How does a binder grip a surface that offers few large hydrophobic side chains? This site on a HIT family protein from Hahellaceae is largely polar, spanning a loop of mostly small residues, a strand and parts of nearby helices. A binder must find its hold on backbone, polar groups and the carbon stems of charged side chains.

Target sequence: MQWLSLAVSDCRFCGLVKGTETASVIHQDKDCLAMMDLFPISPGHLLIVPTRHVERFDELTLEELDALSRMTHKLSAAVMLTQLKAKQRPDGYNILNNNGTVAQQHLPHLHIHIIPRYKRDLLKVTGHLFLHAPGLFIAKARRKRLDEQAQLLGSSLAGL

Starting nanobody (VHH): QVQLVESGGGLVQAGGSLRLSCAASGSISSNNIMGWYRQAPGKQRELVATINIQGYKYYADSVKGRFTISRDNAKNTVYLQMNSLKPEDTAVYYCRHLGLGDDGITDYWGQGTQVTVSS

Co-folded model of the target and the binder:
């Protein structure tokens, strides 16, 4: 993403919350929206956002923090239970939340990444996470794959 | 291809109620969002309400507490119950079907149904 408007009407996450934009949604309720990342750095890479347009983690109300944290915890469990890579469950995950443009927050709506990890993915995932050089790119994932992963994660989530 | 058939518009006095319906037919994706938008004369089309396949509802501030969106997934039909209608609600109401399936994003609009609220 090259640049984003700071206005609520131009925010993609706000559009997803309002239902004027679409994504491979895992879960939505009054407090949170969870969806697959379009440019996953690992199979099952997902995002969790608060429904209110808030930019940084420190700007959450305590009620919002509680809801977002509980959803992140529950989705982390769902990630570990789900075969997100051809017959394979993740071996671990990272939780990442960038706050501020200098901390690589490119979208001005708070979002929490859950990035599933698999044995022997260190060089590949490290390249995407930490070597954000201009020539290093992340491919857009196929919609069908993302929809299948979202459905599997949603099923695992409901079983918790 | 998705076809949308809207019904239920008409003339009503302020304070009255109307129920709009929009039946979707054709190649309906399993992952979709349906919604209602409206356009008053001389104004831009604005969001009224949406409902996703999981049943999550979103309302514009101007209609919260007065309008209720619902859907019948078996009939692929979305409804808008409009209570406590005001002259400001006068507009053409459009049904929208936003689908996410194997062939990508599809975006279909109905032809619109007129709602007129007399004072």
């Amino acid at each position: 993403m090259q640049w984003l408007s700071l206005a609520v009407s131009d925010c993609r996450f706000c559009g997803l919350v309002k239902g004027t934009e679409t994504a491979s949604v895992i879960h939505q309720d009054k407090d949170c929206l969870a969806m697959m990342d379009l440019f996953p750095i690992s199979p099952g890479h997902l995002l969790i956002v608060p429904t209110r347009h808030v930019e940084r983690f420190d700007e959450l109300t305590l009620e919002e923090l509680d809801a977002l944290s509980r959803m992140t915890h529950k989705l982390s469990a769902a990630v570990m239970l789900t075969q997100l890579k051809a017959k394979q469950r993740p071996d671990g995950y990272n939780i990442l939340n960038n706050n501020g443009t200098v901390a690589q927050q490119h979208l001005p709506h708070l979002h929490i990444h859950i990035i599933p990890r698999y044995k022997r993915d260190l060089l590949k995932v490290t390249g995407h996470l930490f070597l954000h050089a201009p020539g290093l790119f992340i491919a857009k994932a196929r919609r069908k794959r993302l929809d299948e992963q979202a459905q599997l994660l949603g099923s695992s989530l409901a079983g918790l | 291809q998705v076809q949308l058939v809207e019904s239920g518009g008409g003339l009503v006095q302020a304070g009255g109620s109307l129920r709009l319906s929009c039946a979707a037919s054709g190649s309906i994706s399993s992952n979709n969002i349906m919604g209602w938008y409206r356009q008053a004369p001389g104004k831009q089309r604005e969001l009224v309400a949406t409902i996703n396949i999981q049943g999550y509802k979103y309302y514009a501030d101007s209609v919260k507490g007065r309008f209720t969106i619902s859907r019948d997934n078996a009939k692929n039909t979305v409804y808008l119950q409009m209570n406590s209608l005001k002259p400001e609600d006068t507009a053409v109401y459009y049904c929208r079907h936003l689908g996410l399936g194997d062939d990508g994003i599809t975006d279909y609009w109905g032809q619109g149904t007129q709602v007129t609220v007399s004072s």

Numbering runs sequentially along each chain, not by an antibody scheme. All structures and outcomes here come from computation, with no laboratory measurement behind them. Each variant is made from and compared with the parent sequence, the best design so far.

## Variant 1

Problem: How does changing binder Tyr56 to Met alter affinity for the target?

Solution: It is predicted to lower it. In the binder's CDR2 loop, both side chains rest against target Gln28 and Asp29. Since the partners are unchanged, a flat ring may simply fit them better than a flexible chain. Tyr56 stays.

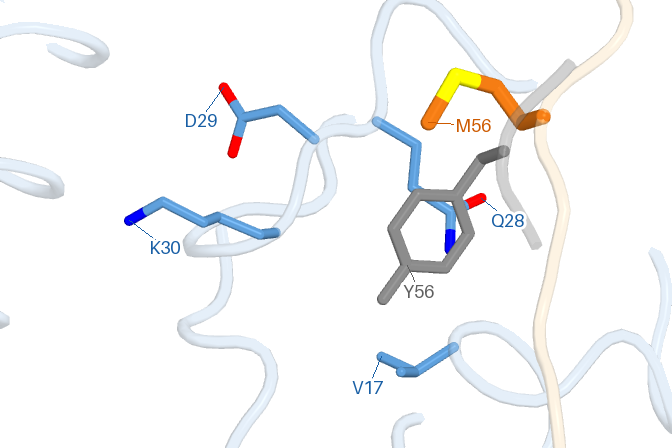
Tyr56 to Met near target Gln28 and Asp29, with the old side chain gray, the new one orange and target residues blue. Each close-up shows one of several predicted models, with close polar atoms joined by dashes; the description keeps to bonds found in a majority of the models.

## Variant 2

Problem: Would binder Thr50 to Gln be a step backward?

Solution: Yes, predicted binding worsens greatly. Thr50 in CDR2 hydrogen-bonds to the backbone of target Lys18 and lies against Gly19. The variant cannot be placed reliably, perhaps because glutamine is too long for so close an approach.

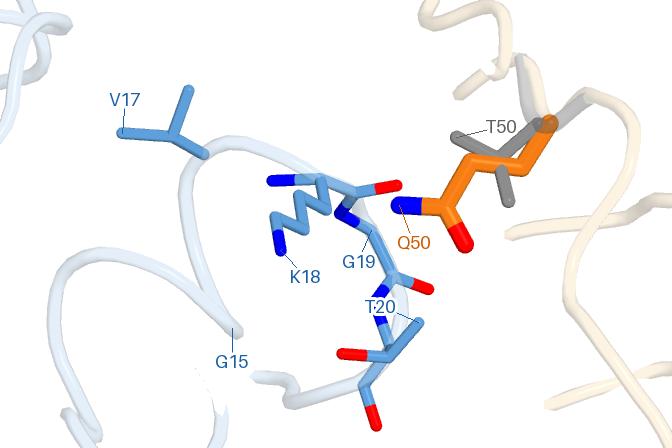
Thr50 to Gln, overlaid on the parent's pose near target Lys18 and Gly19.

## Variant 3

Problem: Suppose the binder carries Tyr58 to Phe. Does it become a poorer binder?

Solution: No, it is predicted to be about as good as before. Either ring at this CDR2 position leans on target Lys18, suggesting that the hydroxyl adds little. The parent sequence keeps Tyr58.

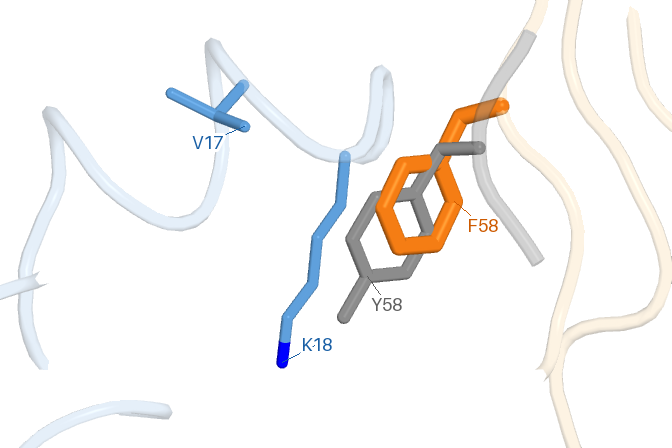
Tyr58 to Phe beside target Val17 and Lys18.

## Variant 4

Problem: What do binder Gln54 to Met and Tyr56 to Arg do to recognition of the target?

Solution: Predicted recognition suffers badly. In the parent sequence's CDR2, Gln54 grazes target Val25 and Ile26, while Tyr56 covers Gln28 and Asp29. The variant has no dependable pose. Losing the ring may contribute, but the two effects cannot be separated.

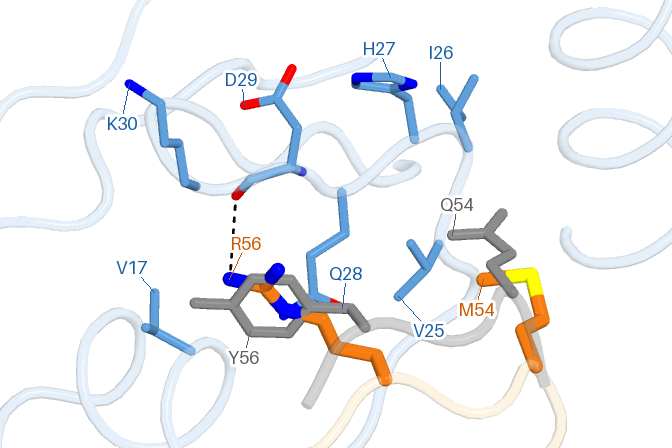
Gln54 to Met and Tyr56 to Arg along target Val25 through Lys30.

## Variant 5

Problem: True or false: Tyr58 to Arg makes the nanobody a weaker binder.

Solution: True, it is predicted to be much weaker. The ring that meets target Lys18 is gone, and no convincing complex emerges. Putting a positive charge beside that lysine plausibly adds to the cost.

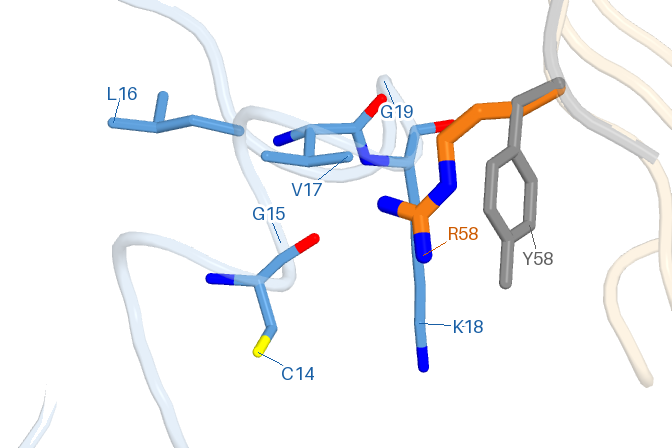
Tyr58 to Arg, overlaid on the parent's pose near target Val17 and Lys18.

## Variant 6

Problem: After Ser30 to Trp and Ile33 to Val, does the binder hold the target more or less avidly?

Solution: More avidly, by prediction. In CDR1, Ser30 has no consistent partner, whereas Trp30 reaches target Gln151 on a helix. Ile33 touches target Gly19 and Thr22, and the smaller Val33 here keeps only Gly19. The broad indole may add useful contact, though neither replacement is tested alone. Both enter the parent sequence.

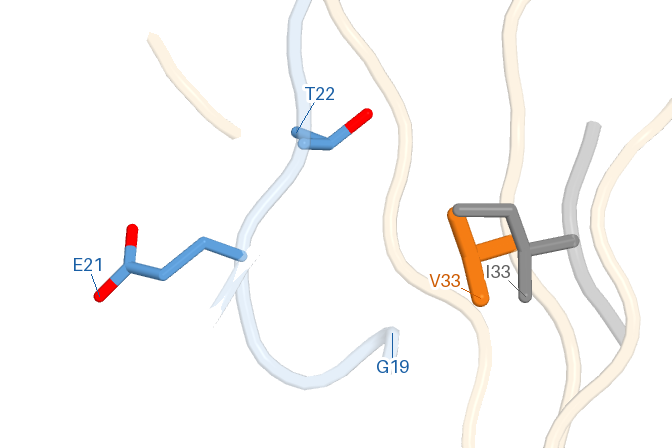
Ile33 to Val near target Gly19, Glu21 and Thr22.

## Variant 7

Problem: How does binder Lys57 to Pro change affinity?

Solution: It is predicted to raise it. Neither residue at this CDR2 position steadily touches the target, but contacts shift elsewhere. Binder Gln54 gains a hydrogen bond to the target's Ile26 backbone, the backbone of binder Asn31 bonds to target Thr22, and binder Trp30 reaches target Ala150. Binder Ile105 leaves Thr22. Proline restricts backbone rotation and may hold CDR2 in a useful shape. It is carried forward.

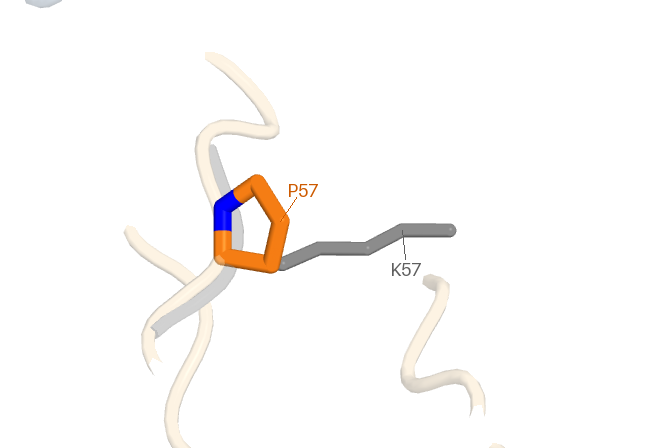
Lys57 to Pro, with no target residue close enough to be drawn.

## Variant 8

Problem: Would Tyr58 to Gln set this binder back?

Solution: Yes, predicted binding falls sharply, and the binder's placement becomes uncertain. Glutamine is neutral, so charge repulsion cannot be the whole explanation at this position. The likelier loss is the aromatic face against target Lys18.

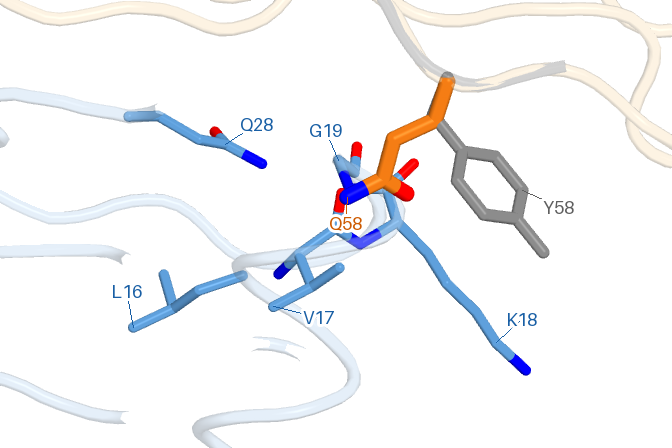
Tyr58 to Gln, overlaid on the parent's pose near target Lys18 and Gln28.

## Variant 9

Problem: Suppose binder Tyr58 to Glu and Leu98 to Ser are both present. Is binding poorer?

Solution: Yes, far poorer in the prediction, with no trustworthy pose. In the parent sequence, Tyr58 meets target Lys18, and Leu98 in CDR3 lies across target Thr20, Glu21 and Thr22. Both replacements remove nonpolar surface, and any attraction between glutamate and the lysine apparently fails to compensate.

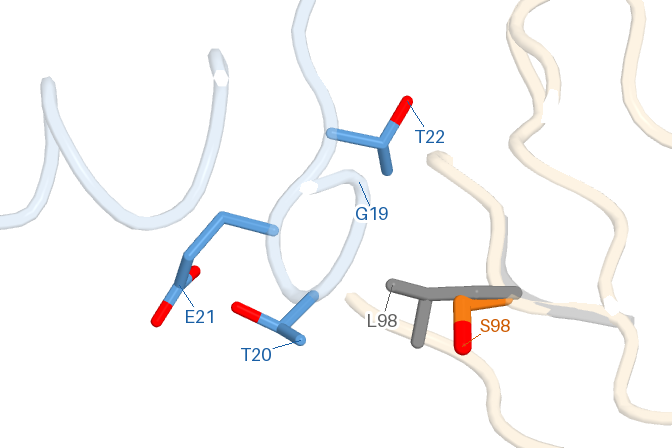
Leu98 to Ser, overlaid on the parent's pose near target Thr20, Glu21 and Thr22.

## Variant 10

Problem: Can you explain how binder Tyr56 to Phe affects recognition?

Solution: Predicted recognition looks essentially the same. Phenylalanine still rests on target Gln28 and Asp29, and touches Lys30 where tyrosine hydrogen-bonds to its backbone. Binder Gln54 also loses its bond to target Ile26. The ring seems to matter more than these bonds. Tyr56 is retained.

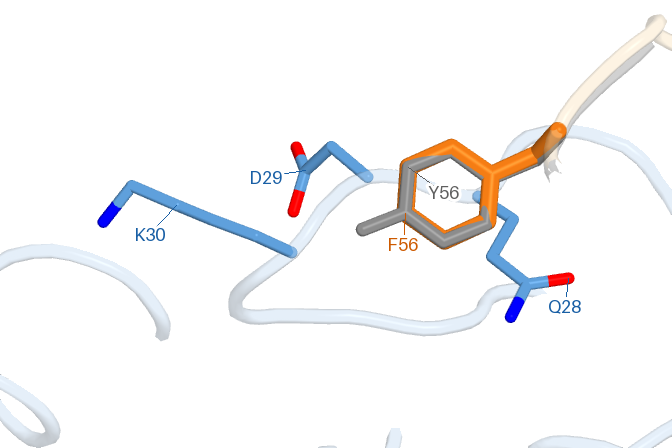
Tyr56 to Phe beside target Gln28, Asp29 and Lys30.

## Variant 11

Problem: True or false: Tyr56 to Ile with Gly99 to Asp weakens the binder.

Solution: True, computed binding is much weaker, and no reliable arrangement is found. Tyr56 normally engages target Gln28 through Lys30, while Gly99 in CDR3 just brushes target Thr22. Removing the ring, or adding bulk and charge at the glycine, could each be responsible.

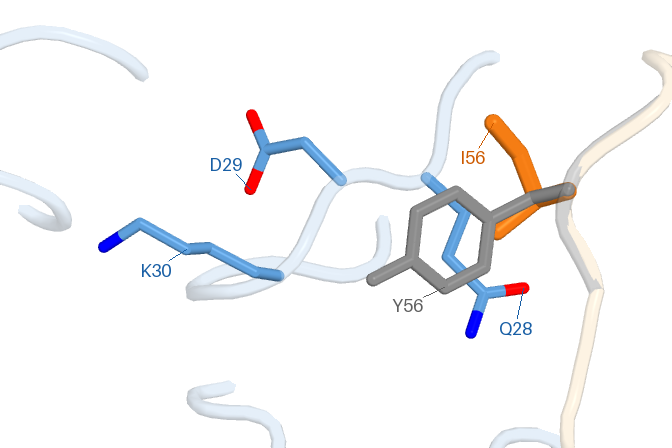
Tyr56 to Ile, overlaid on the parent's pose near target Gln28, Asp29 and Lys30.

## Variant 12

Problem: After Tyr56 to Trp and Tyr58 to Leu, does the nanobody bind more or less avidly?

Solution: Far less avidly, the prediction suggests. The two tyrosines cover target Gln28, Asp29 and Lys18, but their replacements cannot be located with confidence. Leucine removes the ring at 58, so this pair leaves open whether tryptophan alone would suit 56.

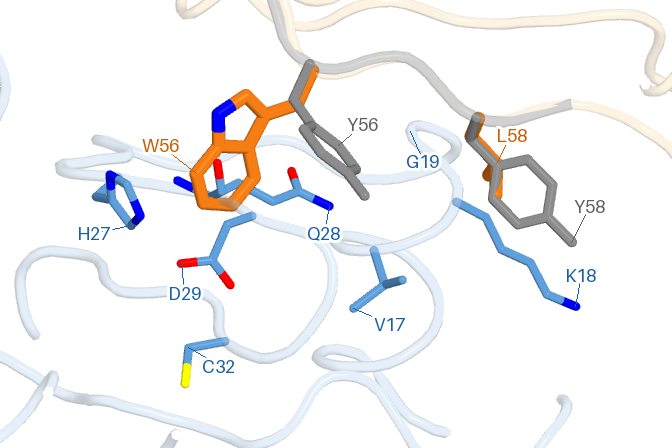
Tyr56 to Trp and Tyr58 to Leu near target Lys18, Gln28 and Asp29.

## Variant 13

Problem: How do binder Trp30 to Ser and Leu100 to Gln change affinity?

Solution: Predicted affinity is about unchanged. Trp30 spans target Asp147, Ala150 and Gln151, whereas serine only skims Asp147. In CDR3, Gln100 keeps leucine's contacts with target Thr22 and Arg143 and adds hydrogen bonds to Ser24, Arg143, Asp147 and the Ala23 backbone. Binder Gly99 takes over from Asn31 in bonding to target Thr22. Gains and losses may cancel, and neither replacement is kept.

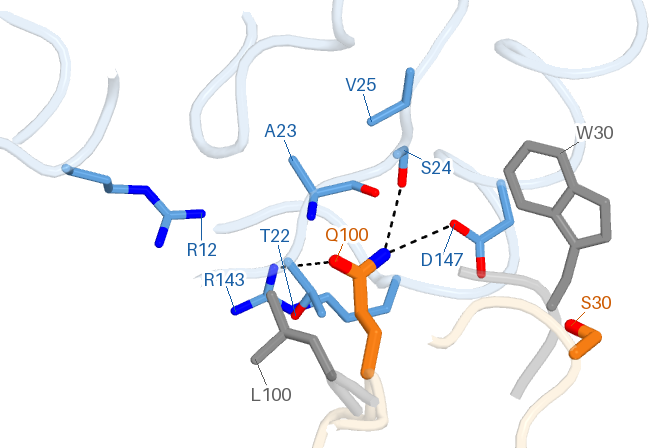
Trp30 to Ser and Leu100 to Gln near target Ala23, Ser24, Arg143 and Asp147.

## Variant 14

Problem: Would binder Thr50 to Ile with Leu98 to Ile be a step backward?

Solution: Yes, modelled binding worsens greatly, and the binder sits differently. Thr50 and Leu98 normally hold target Lys18 through Thr22. Now Ile50 meets Gly159 and Leu160 at the target's C-terminus, and Ile98 meets target Ala158. Losing threonine's hydrogen bond may undo the original fit, although altered branching at 98 could contribute.

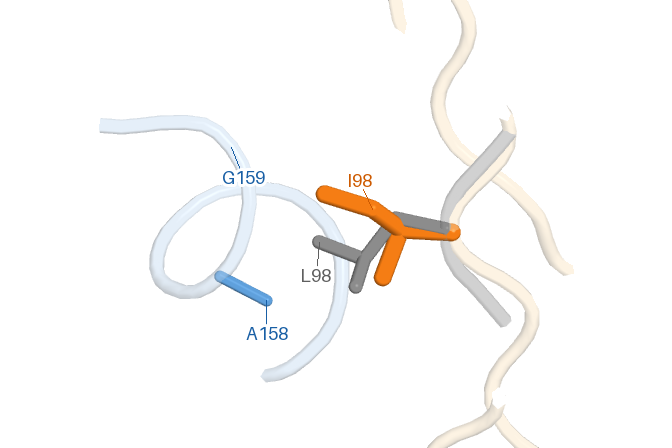
Leu98 to Ile near target Ala158 and Gly159, with the parent overlaid on the variant's pose.

## Variant 15

Problem: Suppose the binder has Tyr58 to Val. Does it bind more poorly?

Solution: Yes, it is expected to bind far more poorly, and its position on the target is unresolved. Valine is nonpolar but short and branched, so it probably cannot cover target Lys18 as a ring does.

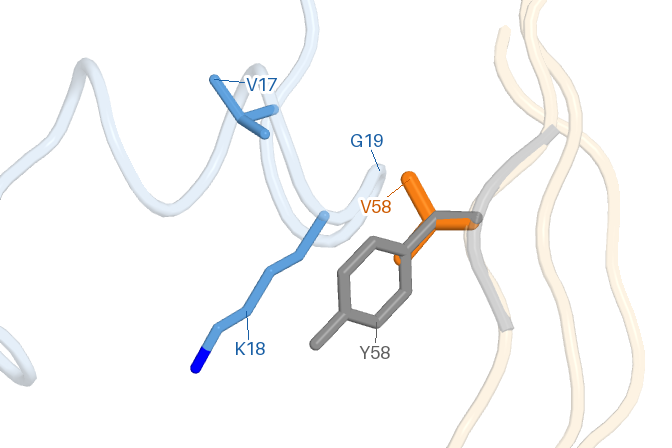
Tyr58 to Val, overlaid on the parent's pose near target Val17, Lys18 and Gly19.

## Variant 16

Problem: What effect does binder Gly101 to Tyr have on recognition?

Solution: Predicted recognition improves. Both residues at this CDR3 position only graze target Arg143, while elsewhere binder Gln54 gains contact with target Val25. The local contacts do not explain the improvement, though replacing glycine may limit the loop's flexibility. Tyr101 joins the parent sequence.

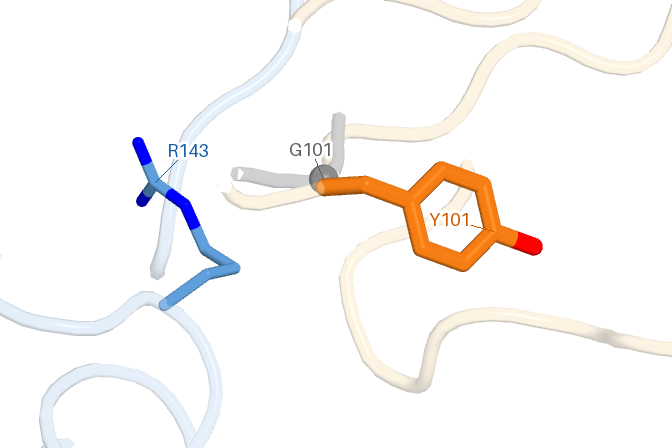
Gly101 to Tyr near target Arg143.

## Variant 17

Problem: True or false: Thr50 to Met makes the nanobody a weaker binder.

Solution: True, predicted binding is much weaker, with no credible pose. Methionine cannot reproduce threonine's hydrogen bond to the target's Lys18 backbone, and, like glutamine, it may be too long to fit against Gly19.

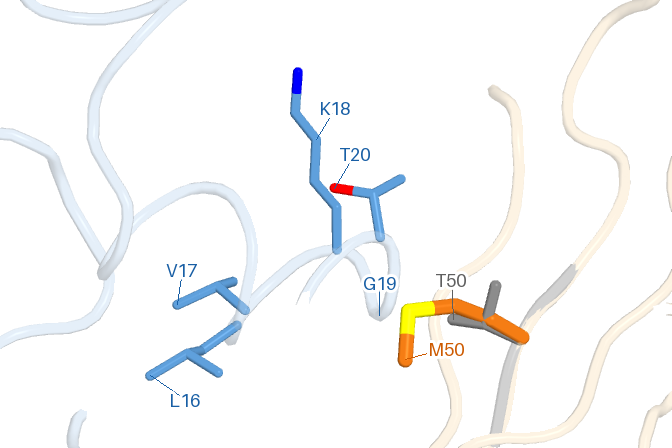
Thr50 to Met, overlaid on the parent's pose near target Lys18 and Gly19.

## Which design comes out best?

The best design carries Ser30 to Trp, Ile33 to Val, Lys57 to Pro and Gly101 to Tyr. It is predicted to bind far better than the starting nanobody, with a confidently modelled interface.

Final sequence: QVQLVESGGGLVQAGGSLRLSCAASGSISWNNVMGWYRQAPGKQRELVATINIQGYPYYADSVKGRFTISRDNAKNTVYLQMNSLKPEDTAVYYCRHLGLYDDGITDYWGQGTQVTVSS

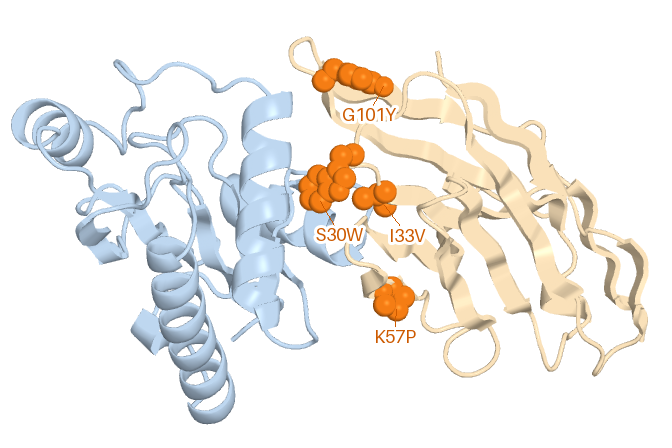
The final complex, with the target pale blue, the binder pale orange and side chains that differ from the start as orange spheres.

## What does this target want from a binder?

The predictions favor aromatic rings at binder positions 56 and 58, the first against target Gln28 and Asp29 and the second against target Lys18. Tyrosine or phenylalanine serves at either. At binder position 50 they favor threonine, which is small and can hydrogen-bond to the target's backbone.

Around this core, the favored design lays nonpolar Val33, Leu98 and Leu100 against the target loop around Thr22, extends Trp30 to the helix bearing target Gln151, and pairs Asp102 with target Arg142, although none of these contributions is isolated. Binder Pro57 and Tyr101 improve predicted binding with little or no direct contact, possibly by shaping their loops.

The predictions argue against longer side chains at binder position 50 and against giving up the ring at 56 or 58. At 58 especially, the charged, polar and aliphatic substitutes tried alone all carry a large predicted cost.